# Minibinder mutations against a TonB protein, one candidate at a time

The target is protein TonB from an unclassified Arsenophonus.

Target sequence: MSKLASDDHVGVNNNQQTNQIASSSIAIDGPRALRIQHPDYPDRARKLGKEGYVNVLYDIDENGRVVNLEVVDSSPRGLFEREVKRAMNRWYYEKIPAKGLKKTFLFKIDGSINLS

Starting binder sequence: SLSYLKGFIEQHGEVVELIRSQPGRLPIPIEAMLELLDDMEEDADKLIAEGAHVGELREMKGLVNQARTAARNKDIDRLQELHDQMVEVFERMQ

Modelled complex:
Amino acid sequence: MSKLASDDHVGVNNNQQTNQIASSSIAIDGPRALRIQHPDYPDRARKLGKEGYVNVLYDIDENGRVVNLEVVDSSPRGLFEREVKRAMNRWYYEKIPAKGLKKTFLFKIDGSINLS
Amino acid sequence: SLSYLKGFIEQHGEVVELIRSQPGRLPIPIEAMLELLDDMEEDADKLIAEGAHVGELREMKGLVNQARTAARNKDIDRLQELHDQMVEVFERMQ
């Protein structure tokens, strides 16, 4: 039996947006995501050429909102977390409370920029 | 945990390096530096509230304030000097 509810990897590129609500979760048990915004790529990270990740733990309250959002791991530290938190604070789920949901955000620079 | 502060200090050095690599006619990423300095101050305040390294963290906040002034004045040499001092203060906390 699979217990993978709402665990998704979210890819974030400099100039690309993916506004797909249904692509963020296939919940067998627990609330479905109804509105997902992806984080923006931080300007400081773009200028420094940095890629990385943020792993979060969060709950959904009775109103379908993300609560108890905690960054449990990230690299580089302090570079991507603000944008992840800004995005997740605007997420909306079915009004079915849930605890211990996980999400991984991958920040990758799309491009084959040749250095000269 | 000092891991965030360490990351911010490393980013400070990288932003200074980016600024130095651009000729003086390009806009300096002052907004990025100021945002970074705000993040450093916020993290220092959280750590002070936890009660560890309070003296060093207050010294760090003083350096952050001086770095804001240097960034607004586009004083790159001062930003580098302040970065070196931030590294020294951080090493005393480890």

Every structure and every binding outcome below is computed by a model; none is measured in a laboratory.

## Gly7 to Asp, Ala32 to Met, Asp39 to Tyr

Problem: The first candidate places three mutations in the starting binder, one on its first helix (Gly7) and two on its second (Ala32 and Asp39). How does the combination affect predicted binding?

Solution: It is a poorer predicted binder, so the parent sequence stays as it is. In the parent, Asp39 forms salt bridges with the target's Arg44 and Arg82, while Gly7 and Ala32 only graze Arg77 and Arg44. The model finds no dependable arrangement for the triple mutant. Tyr39 has no negative charge to offer the two arginines, which probably hurts, but the three changes are not separated.

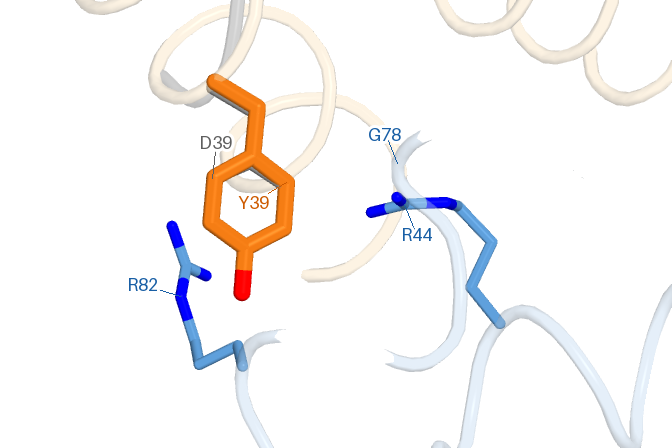
Asp39 to Tyr laid onto the parent's pose, with the old side chain in gray, the new one in orange and the target's Arg44, Gly78 and Arg82 in blue. Each close-up shows one of several predicted models, with close polar atoms joined by dashes; the description keeps to bonds found in a majority of the models.

## Leu18 to Ile

Problem: Leu18 lies toward the end of the binder's first helix. What happens when its side chain is exchanged for an isomer of the same size but a different shape?

Solution: Predicted binding is weaker, and Leu18 is kept. The leucine packs against the target's Lys47, and the isoleucine version gives no pose the model trusts. Both residues are equally greasy, so the difference may lie in shape, with isoleucine branching closer to the backbone.

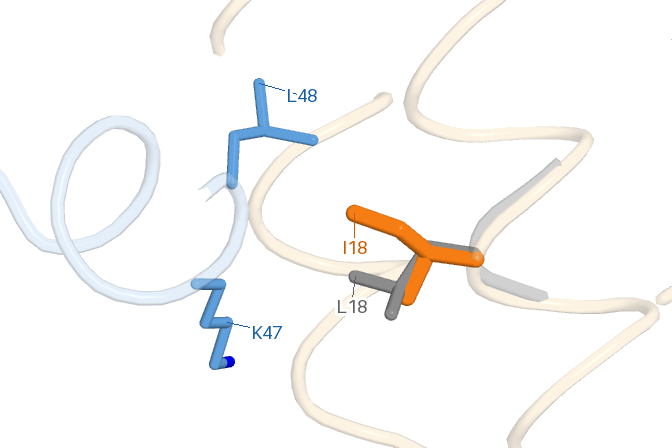
Leu18 to Ile laid onto the parent's pose, beside the target's Lys47 and Leu48.

## Gln11 to Glu

Problem: Gln11 sits in the middle of the first helix. It hydrogen-bonds to the target's Arg44 and to the backbone of Arg77, and it packs on Leu79. What does a negative charge do here?

Solution: The mutation is predicted to boost binding, and Glu11 joins the parent sequence. Glu11 packs on Arg44 and forms a salt bridge with it, giving up the other contacts of Gln11. Nearby, Glu31 gains a salt bridge with Lys47 and Ala32 packs on Leu48. There are costs too: Tyr4 loses its hydrogen bond to Glu81, Glu14 and Leu18 lose packing, and Glu35 comes close to the like-charged Asp43. The likely benefit is the pairing of opposite charges at Arg44.

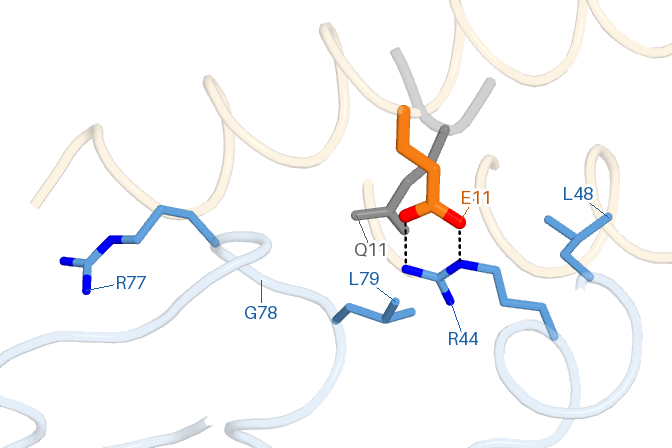
Gln11 to Glu, with the target's Arg44, Leu48, Arg77, Gly78 and Leu79.

## Arg58 to Tyr

Problem: Arg58 belongs to the binder's third helix and has no steady contact with the target. Is it free to become an aromatic residue?

Solution: The change is computed to be strongly unfavorable, and the parent sequence keeps Arg58. The model no longer settles on a reliable complex. Since the arginine makes no lasting contact with the target, the interface does not explain the loss. An effect on the binder's own fold is possible but not shown.

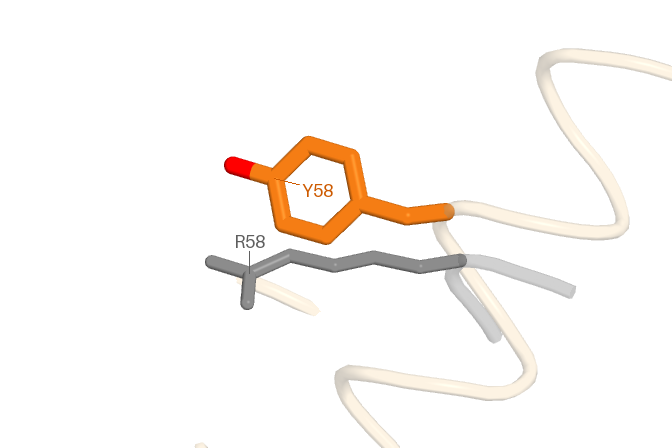
Arg58 to Tyr, with no target residue close enough to be drawn.

## Ser3 to Arg, Phe8 to Tyr, Glu14 to Phe

Problem: This candidate changes three positions along the first helix. What does it do to a surface that faces several basic residues of the target?

Solution: There is a large predicted loss, and all three mutations are dropped. In the parent, Ser3 lightly meets Arg77, Phe8 packs on Gly78 and Glu14 forms a salt bridge with Lys50. The mutant has no well-defined pose to compare. Arg3 would add positive charge near Arg77, and Phe14 cannot pair with Lys50. Either could contribute, but the blame cannot be divided.

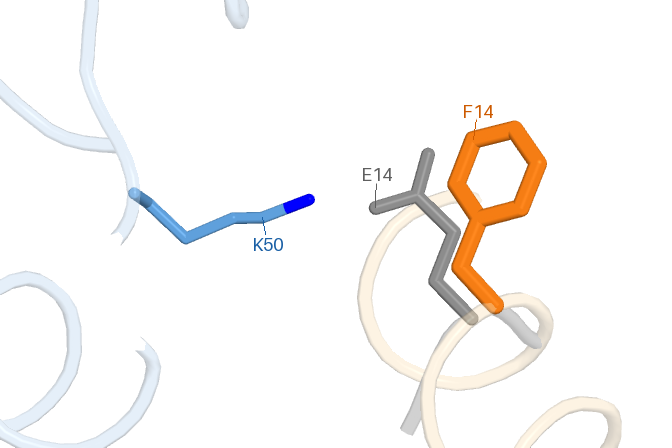
Glu14 to Phe laid onto the parent's pose, near the target's Lys50.

## Glu31 to Met

Problem: Glu31, on the second helix, forms a salt bridge with the target's Lys47. Can an uncharged, flexible side chain stand in for it?

Solution: Predicted binding is essentially unchanged, and the parent sequence retains Glu31. Met31 swaps the salt bridge for packing against the same lysine. Lysine has a long hydrocarbon stretch below its charge, so greasy contact may make up for the lost charge pair.

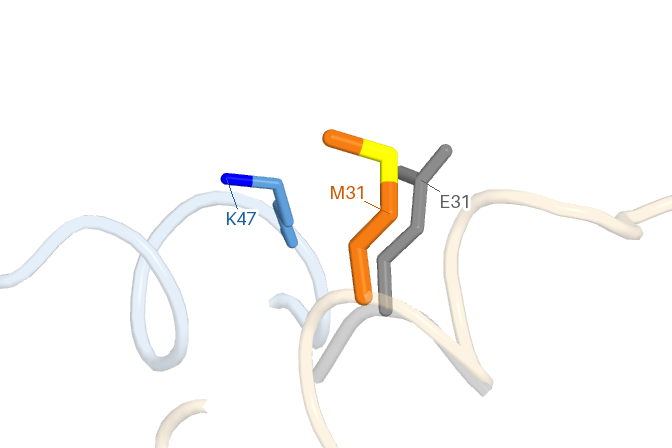
Glu31 to Met, beside the target's Lys47.

## Phe8 to Leu, Glu11 to Leu, Ile28 to Val

Problem: Here two first-helix residues become leucine, and Ile28 at the start of the second helix is trimmed to valine. How does a greasier, less aromatic surface fare?

Solution: It is a far poorer predicted binder, and the parent sequence is unchanged. The parent's Phe8 packs on Gly78, Glu11 pairs with Arg44 and Ile28 packs on Lys47; none of these can be traced reliably in the mutant. Losing the charge opposite Arg44 is a plausible cause, though the two smaller hydrophobic side chains may matter as well.

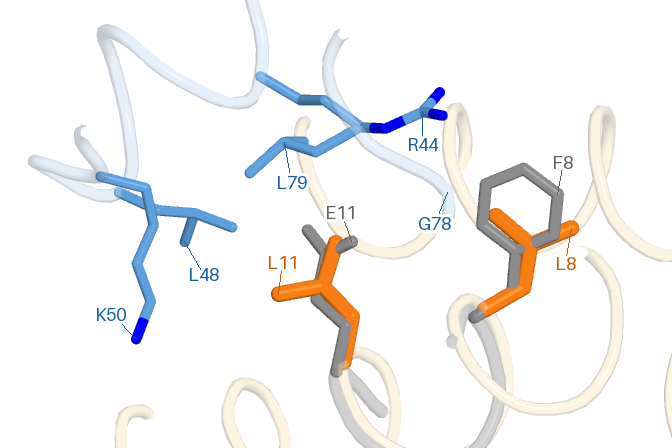
Glu11 to Leu and Phe8 to Leu, with the target's Arg44, Leu48, Lys50, Gly78 and Leu79.

## Glu14 to Asp, Leu18 to Asp

Problem: Two aspartates enter the first helix, one shortening an existing acid and one replacing a leucine. Does the added negative charge suit this part of the target?

Solution: Predicted binding is much weaker, and neither mutation is carried forward. In the parent, Glu14 forms a salt bridge with Lys50, and Leu18 makes light contact with Leu48. The model offers no trustworthy pose for the pair. Asp18 puts a charge near a greasy leucine, and Asp14 has a shorter reach, so either change could be at fault.

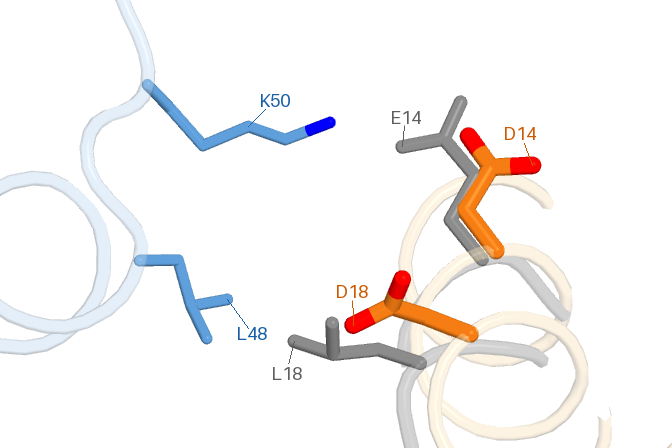
Leu18 to Asp and Glu14 to Asp laid onto the parent's pose, with the target's Leu48 and Lys50.

## Gly7 to Ala, Asp84 to Asn

Problem: Gly7 lies on the first helix, close to the target's Arg77, while Asp84 is on the fourth helix, away from any steady target contact. What do these two modest mutations do together?

Solution: Together they are a better predicted binder, and both enter the parent sequence. Ala7 now packs on Arg77, where glycine barely reached it. Tyr4 regains a hydrogen bond to Glu81 while losing its packing there, and Val15 packs on Leu48. The small methyl group of Ala7 may help by filling space, but Asn84 still has no steady target contact, and its share of the gain is unknown.

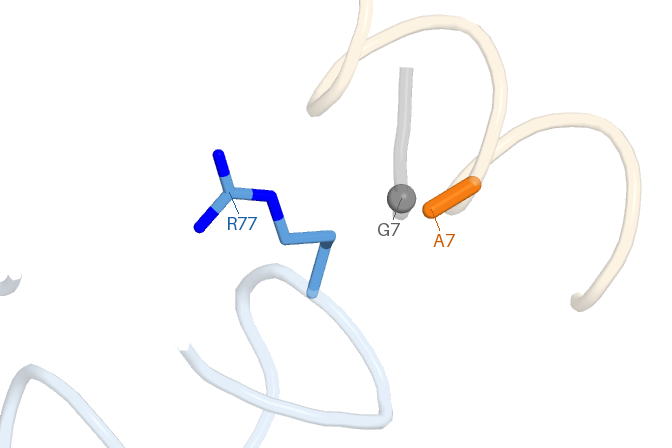
Gly7 to Ala, beside the target's Arg77.

## Glu11 to Gly, Glu31 to Leu, Glu42 to Ala

Problem: Three glutamates are removed at once, one from the first helix and two from the second. How much does predicted binding depend on them as a group?

Solution: The candidate is predicted to diminish binding severely, so the parent sequence keeps all three. There, Glu11 pairs with Arg44, Glu31 with Lys47 and Glu42 with Arg82. With three negative charges gone, the mutant shows no convincing pose. Loss of charge pairing with a basic surface is the simplest reading, without showing which glutamate matters most.

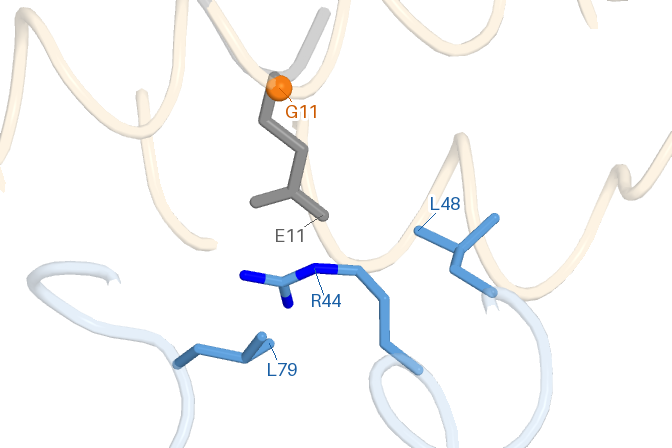
Glu11 to Gly laid onto the parent's pose, with the target's Arg44, Leu48 and Leu79.

## Pro27 to Asp, Pro29 to Leu, Ala52 to Gly

Problem: Two prolines at the start of the second helix and an alanine in a loop are replaced. None has a steady target contact in the parent. Can such changes still matter?

Solution: They bring a predicted gain, and all three join the parent sequence. Asp27 and Gly52 remain without steady target contact, while Leu29 just reaches Lys47 and Leu48. Elsewhere, Glu11 adds packing on Leu48 and Ala32 adds packing on Lys47. These small contact changes explain the gain only in part, and no single mutation can claim it.

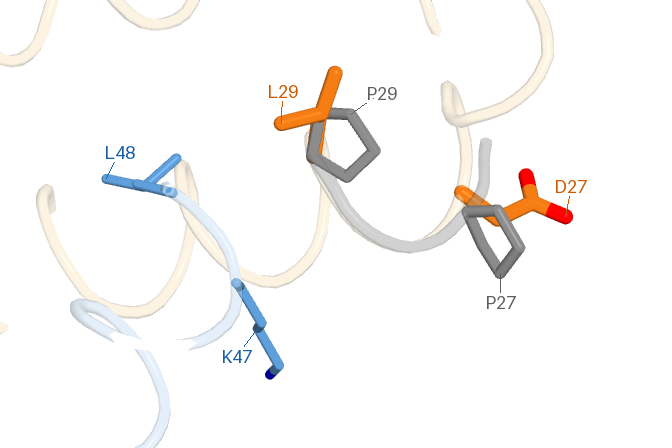
Pro29 to Leu and Pro27 to Asp, near the target's Lys47 and Leu48.

## Ser3 to Ala, Glu35 to Ala

Problem: Two polar residues become alanine: Ser3 near the start of the first helix and Glu35 in the second. What is lost when both side chains are cut back?

Solution: Very little, it seems: predicted binding is about level, and the parent sequence stays in place. Ala3 grazes Arg77 just as serine does. Ala35 gives up a salt bridge with Lys47 and keeps only a light touch on Arg44. Glu31 also pairs with Lys47 in the parent, which may be why losing one acid is tolerated.

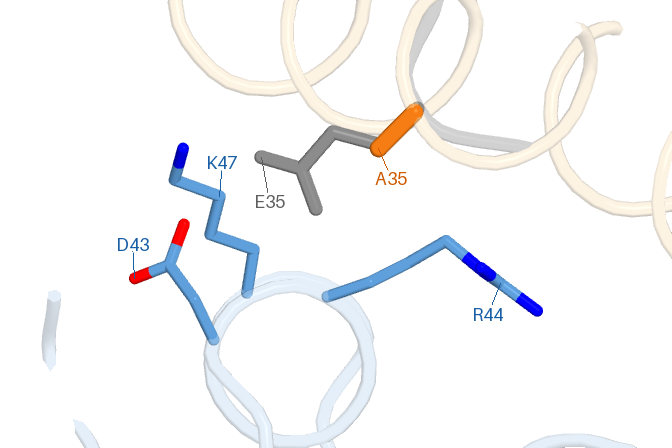
Glu35 to Ala, with the target's Asp43, Arg44 and Lys47.

## Ala32 to Glu, Glu35 to Arg

Problem: On the second helix, a small residue becomes acidic and an acidic one becomes basic. How does this rearranged charge pattern perform?

Solution: It is computed to be highly unfavorable, and the parent sequence is left alone. Ala32 packs on Lys47 and Leu48 there, while Glu35 packs on Arg44 and forms a salt bridge with Lys47. The mutant yields no pose worth reading in detail. Arg35 would bring positive charge toward basic residues, a likely source of repulsion, though the larger Glu32 may also contribute.

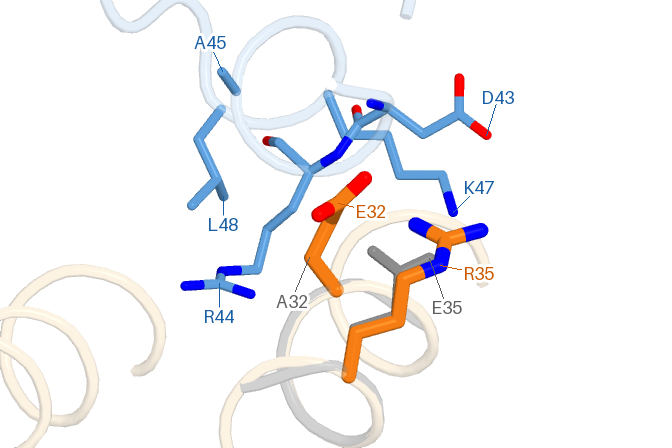
Ala32 to Glu and Glu35 to Arg laid onto the parent's pose, with the target's Asp43, Arg44, Ala45, Lys47 and Leu48.

## Glu11 to Lys, Glu35 to Tyr, Leu36 to Ala

Problem: All three positions contact the target's Arg44 in the parent, Glu11 from the first helix and the other two from the second. What follows when they change together?

Solution: A large predicted loss follows, and the parent sequence is retained. Glu11 has a salt bridge with Arg44 and packs on Leu48, Glu35 packs on Arg44 and pairs with Lys47, and Leu36 packs on Arg44. No firm pose emerges for the mutant. Lys11 would set positive charge against positive charge, a probable penalty, but the other two changes cannot be excluded.

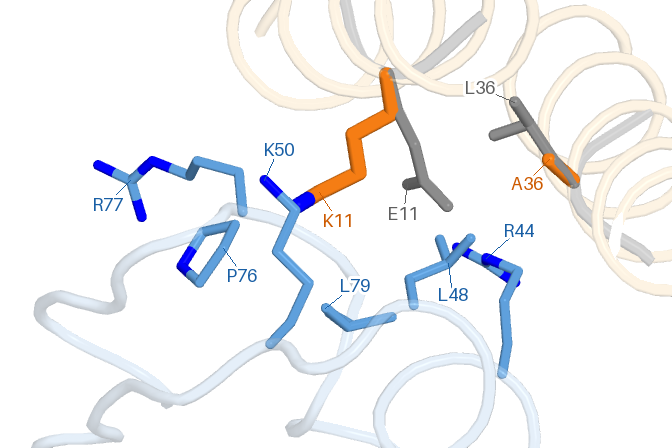
Glu11 to Lys and Leu36 to Ala laid onto the parent's pose, with the target's Arg44, Leu48, Lys50, Pro76, Arg77 and Leu79.

## Ala7 to Met

Problem: Ala7 packs on the target's Arg77 from the first helix. Would a longer hydrophobic side chain use this spot better?

Solution: The model says no, by a wide margin: predicted binding is far weaker, and Ala7 stays. Met7 still packs on Arg77 and even adds Pro76, so the contacts alone do not account for the drop. The larger side chain may simply be too bulky for the space.

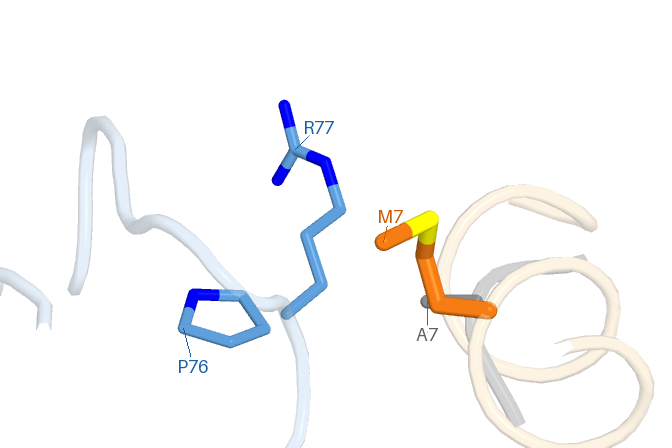
Ala7 to Met, beside the target's Pro76 and Arg77.

## Ser3 to Glu, Ile28 to Trp, Leu36 to Tyr

Problem: This candidate adds an acid on the first helix and two large aromatics on the second. Do bigger side chains and an extra charge improve the fit?

Solution: They make a much poorer predicted binder, and the parent sequence is unchanged. Glu3 gains a salt bridge with Arg77, Trp28 still packs on Lys47, and Tyr36 packs on Arg44 and Leu48. Yet Glu11 loses its contacts with Arg44 and Leu48 and pairs with Lys50 instead, while Glu35 takes up a salt bridge with Arg44. The bulky aromatics may disturb the neighboring arrangement, but the new contacts do not settle the cause.

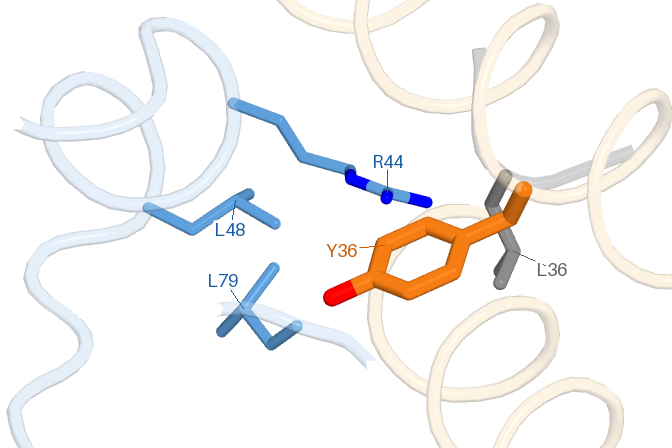
Leu36 to Tyr, with the target's Arg44, Leu48 and Leu79.

## Phe8 to Val, Glu14 to Gln, Arg25 to Tyr

Problem: Two first-helix residues and an arginine in the following loop are altered. How well does the interface stand up to smaller, neutral and aromatic replacements?

Solution: Badly, with a large predicted loss, and none of the three is adopted. The parent's Phe8 packs on Gly78, Glu14 forms a salt bridge with Lys50, and the side chain of Arg25 hydrogen-bonds to the backbone of Lys47. The model cannot place the mutant reliably. Gln14 is polar but lacks the charge to pair with Lys50, one possible factor among three.

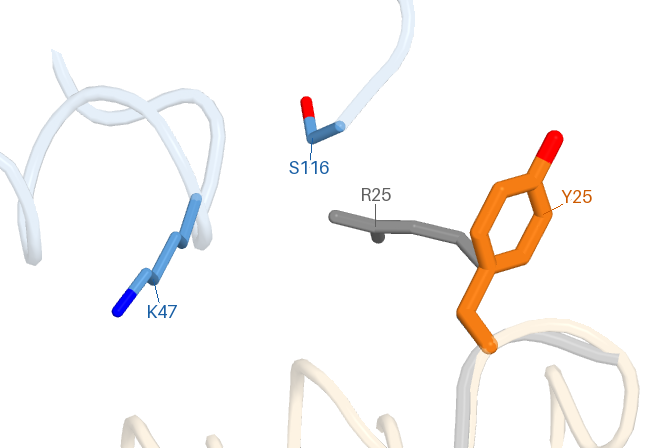
Arg25 to Tyr laid onto the parent's pose, near the target's Lys47 and Ser116.

## Glu14 to Asp, Arg25 to Ile, Ala32 to Gly

Problem: One acid is shortened, the loop arginine becomes greasy, and Ala32 on the second helix loses its methyl group. What is the combined effect?

Solution: The combination is predicted to diminish binding greatly, and the parent sequence remains. In it, Glu14 pairs with Lys50, Arg25 hydrogen-bonds to the backbone of Lys47, and Ala32 packs on Lys47 and Leu48. The mutant gives no secure pose. Ile25 cannot form that hydrogen bond through its side chain, which may be part of the problem, but nothing isolates it.

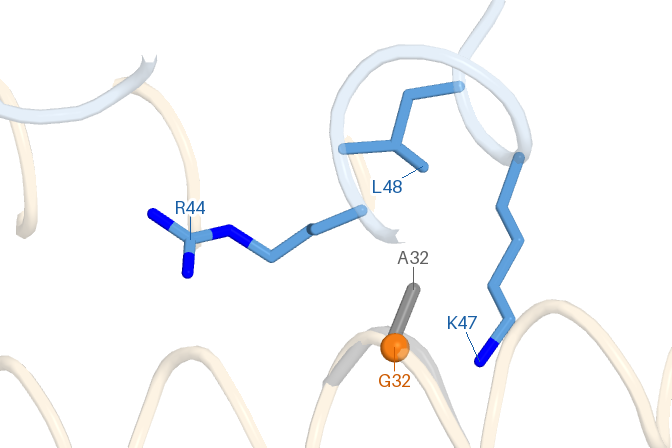
Ala32 to Gly laid onto the parent's pose, with the target's Arg44, Lys47 and Leu48.

## Glu11 to Met, Val15 to Leu

Problem: Two neighboring positions on the first helix become larger or greasier. Does more hydrophobic contact with the target's Leu48 pay off?

Solution: It does not: predicted binding is far weaker, and the parent sequence stands. Met11 packs on Leu48 and Leu79 but loses the salt bridge with Arg44. Leu15 keeps the packing of Val15, and Leu18 gains contact with Leu48. Meanwhile Arg25 and Glu31 lose their polar contacts with Lys47. Extra greasy contact probably does not repay the missing charge pairs.

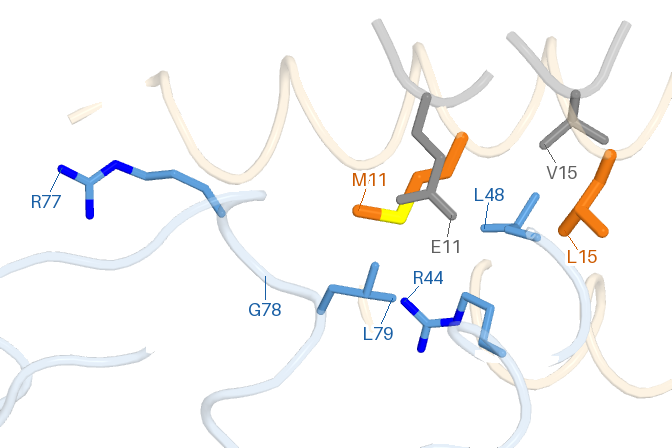
Glu11 to Met and Val15 to Leu, with the target's Arg44, Leu48, Arg77, Gly78 and Leu79.

## The best predicted design

The strongest candidate is the parent sequence as it now stands, carrying Gln11 to Glu, Gly7 to Ala, Asp84 to Asn, Pro27 to Asp, Pro29 to Leu and Ala52 to Gly. Its predicted binding is far stronger than that of the starting binder.

Final binder sequence: SLSYLKAFIEEHGEVVELIRSQPGRLDILIEAMLELLDDMEEDADKLIAEGGHVGELREMKGLVNQARTAARNKDIDRLQELHNQMVEVFERMQ

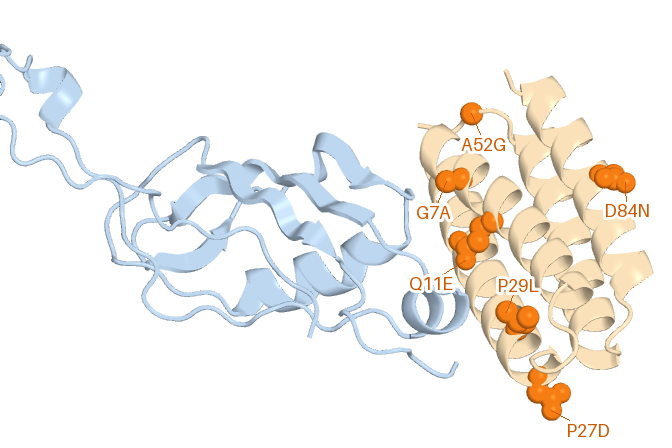
The whole final complex, with the target in pale blue, the binder in pale orange and the side chains that differ from the start as orange spheres.

## What this target wants from a binder

The predictions favor acidic side chains facing the target's basic patch. The clearest case is position 11, where glutamate pairs with Arg44: gaining it alone helps, and every candidate that gives it up does far worse, always alongside other mutations. Glu14 opposite Lys50, and Asp39 and Glu42 near Arg82, also look worth keeping, though they are tested only in combinations. Not every acid is equally critical. Glu31 can become methionine at no predicted cost, and Glu35 can become alanine together with Ser3.

Between the charges, the model favors side chains of fitted size. Position 7 suits alanine and rejects methionine. Leucine is preferred to isoleucine at position 18. Phe8 against Gly78, Ala32 against Lys47 and Leu48, and Leu36 against Arg44 are best left alone, since every combination that alters them is predicted to bind less well. The same caution covers Arg25, whose side chain reaches the backbone of Lys47.

What to avoid is positive charge facing Arg44 and Lys47, and greasy bulk bought at the price of a salt bridge. Residues away from the interface deserve care too: Arg58 touches nothing steadily, yet replacing it with tyrosine is computed to be very costly.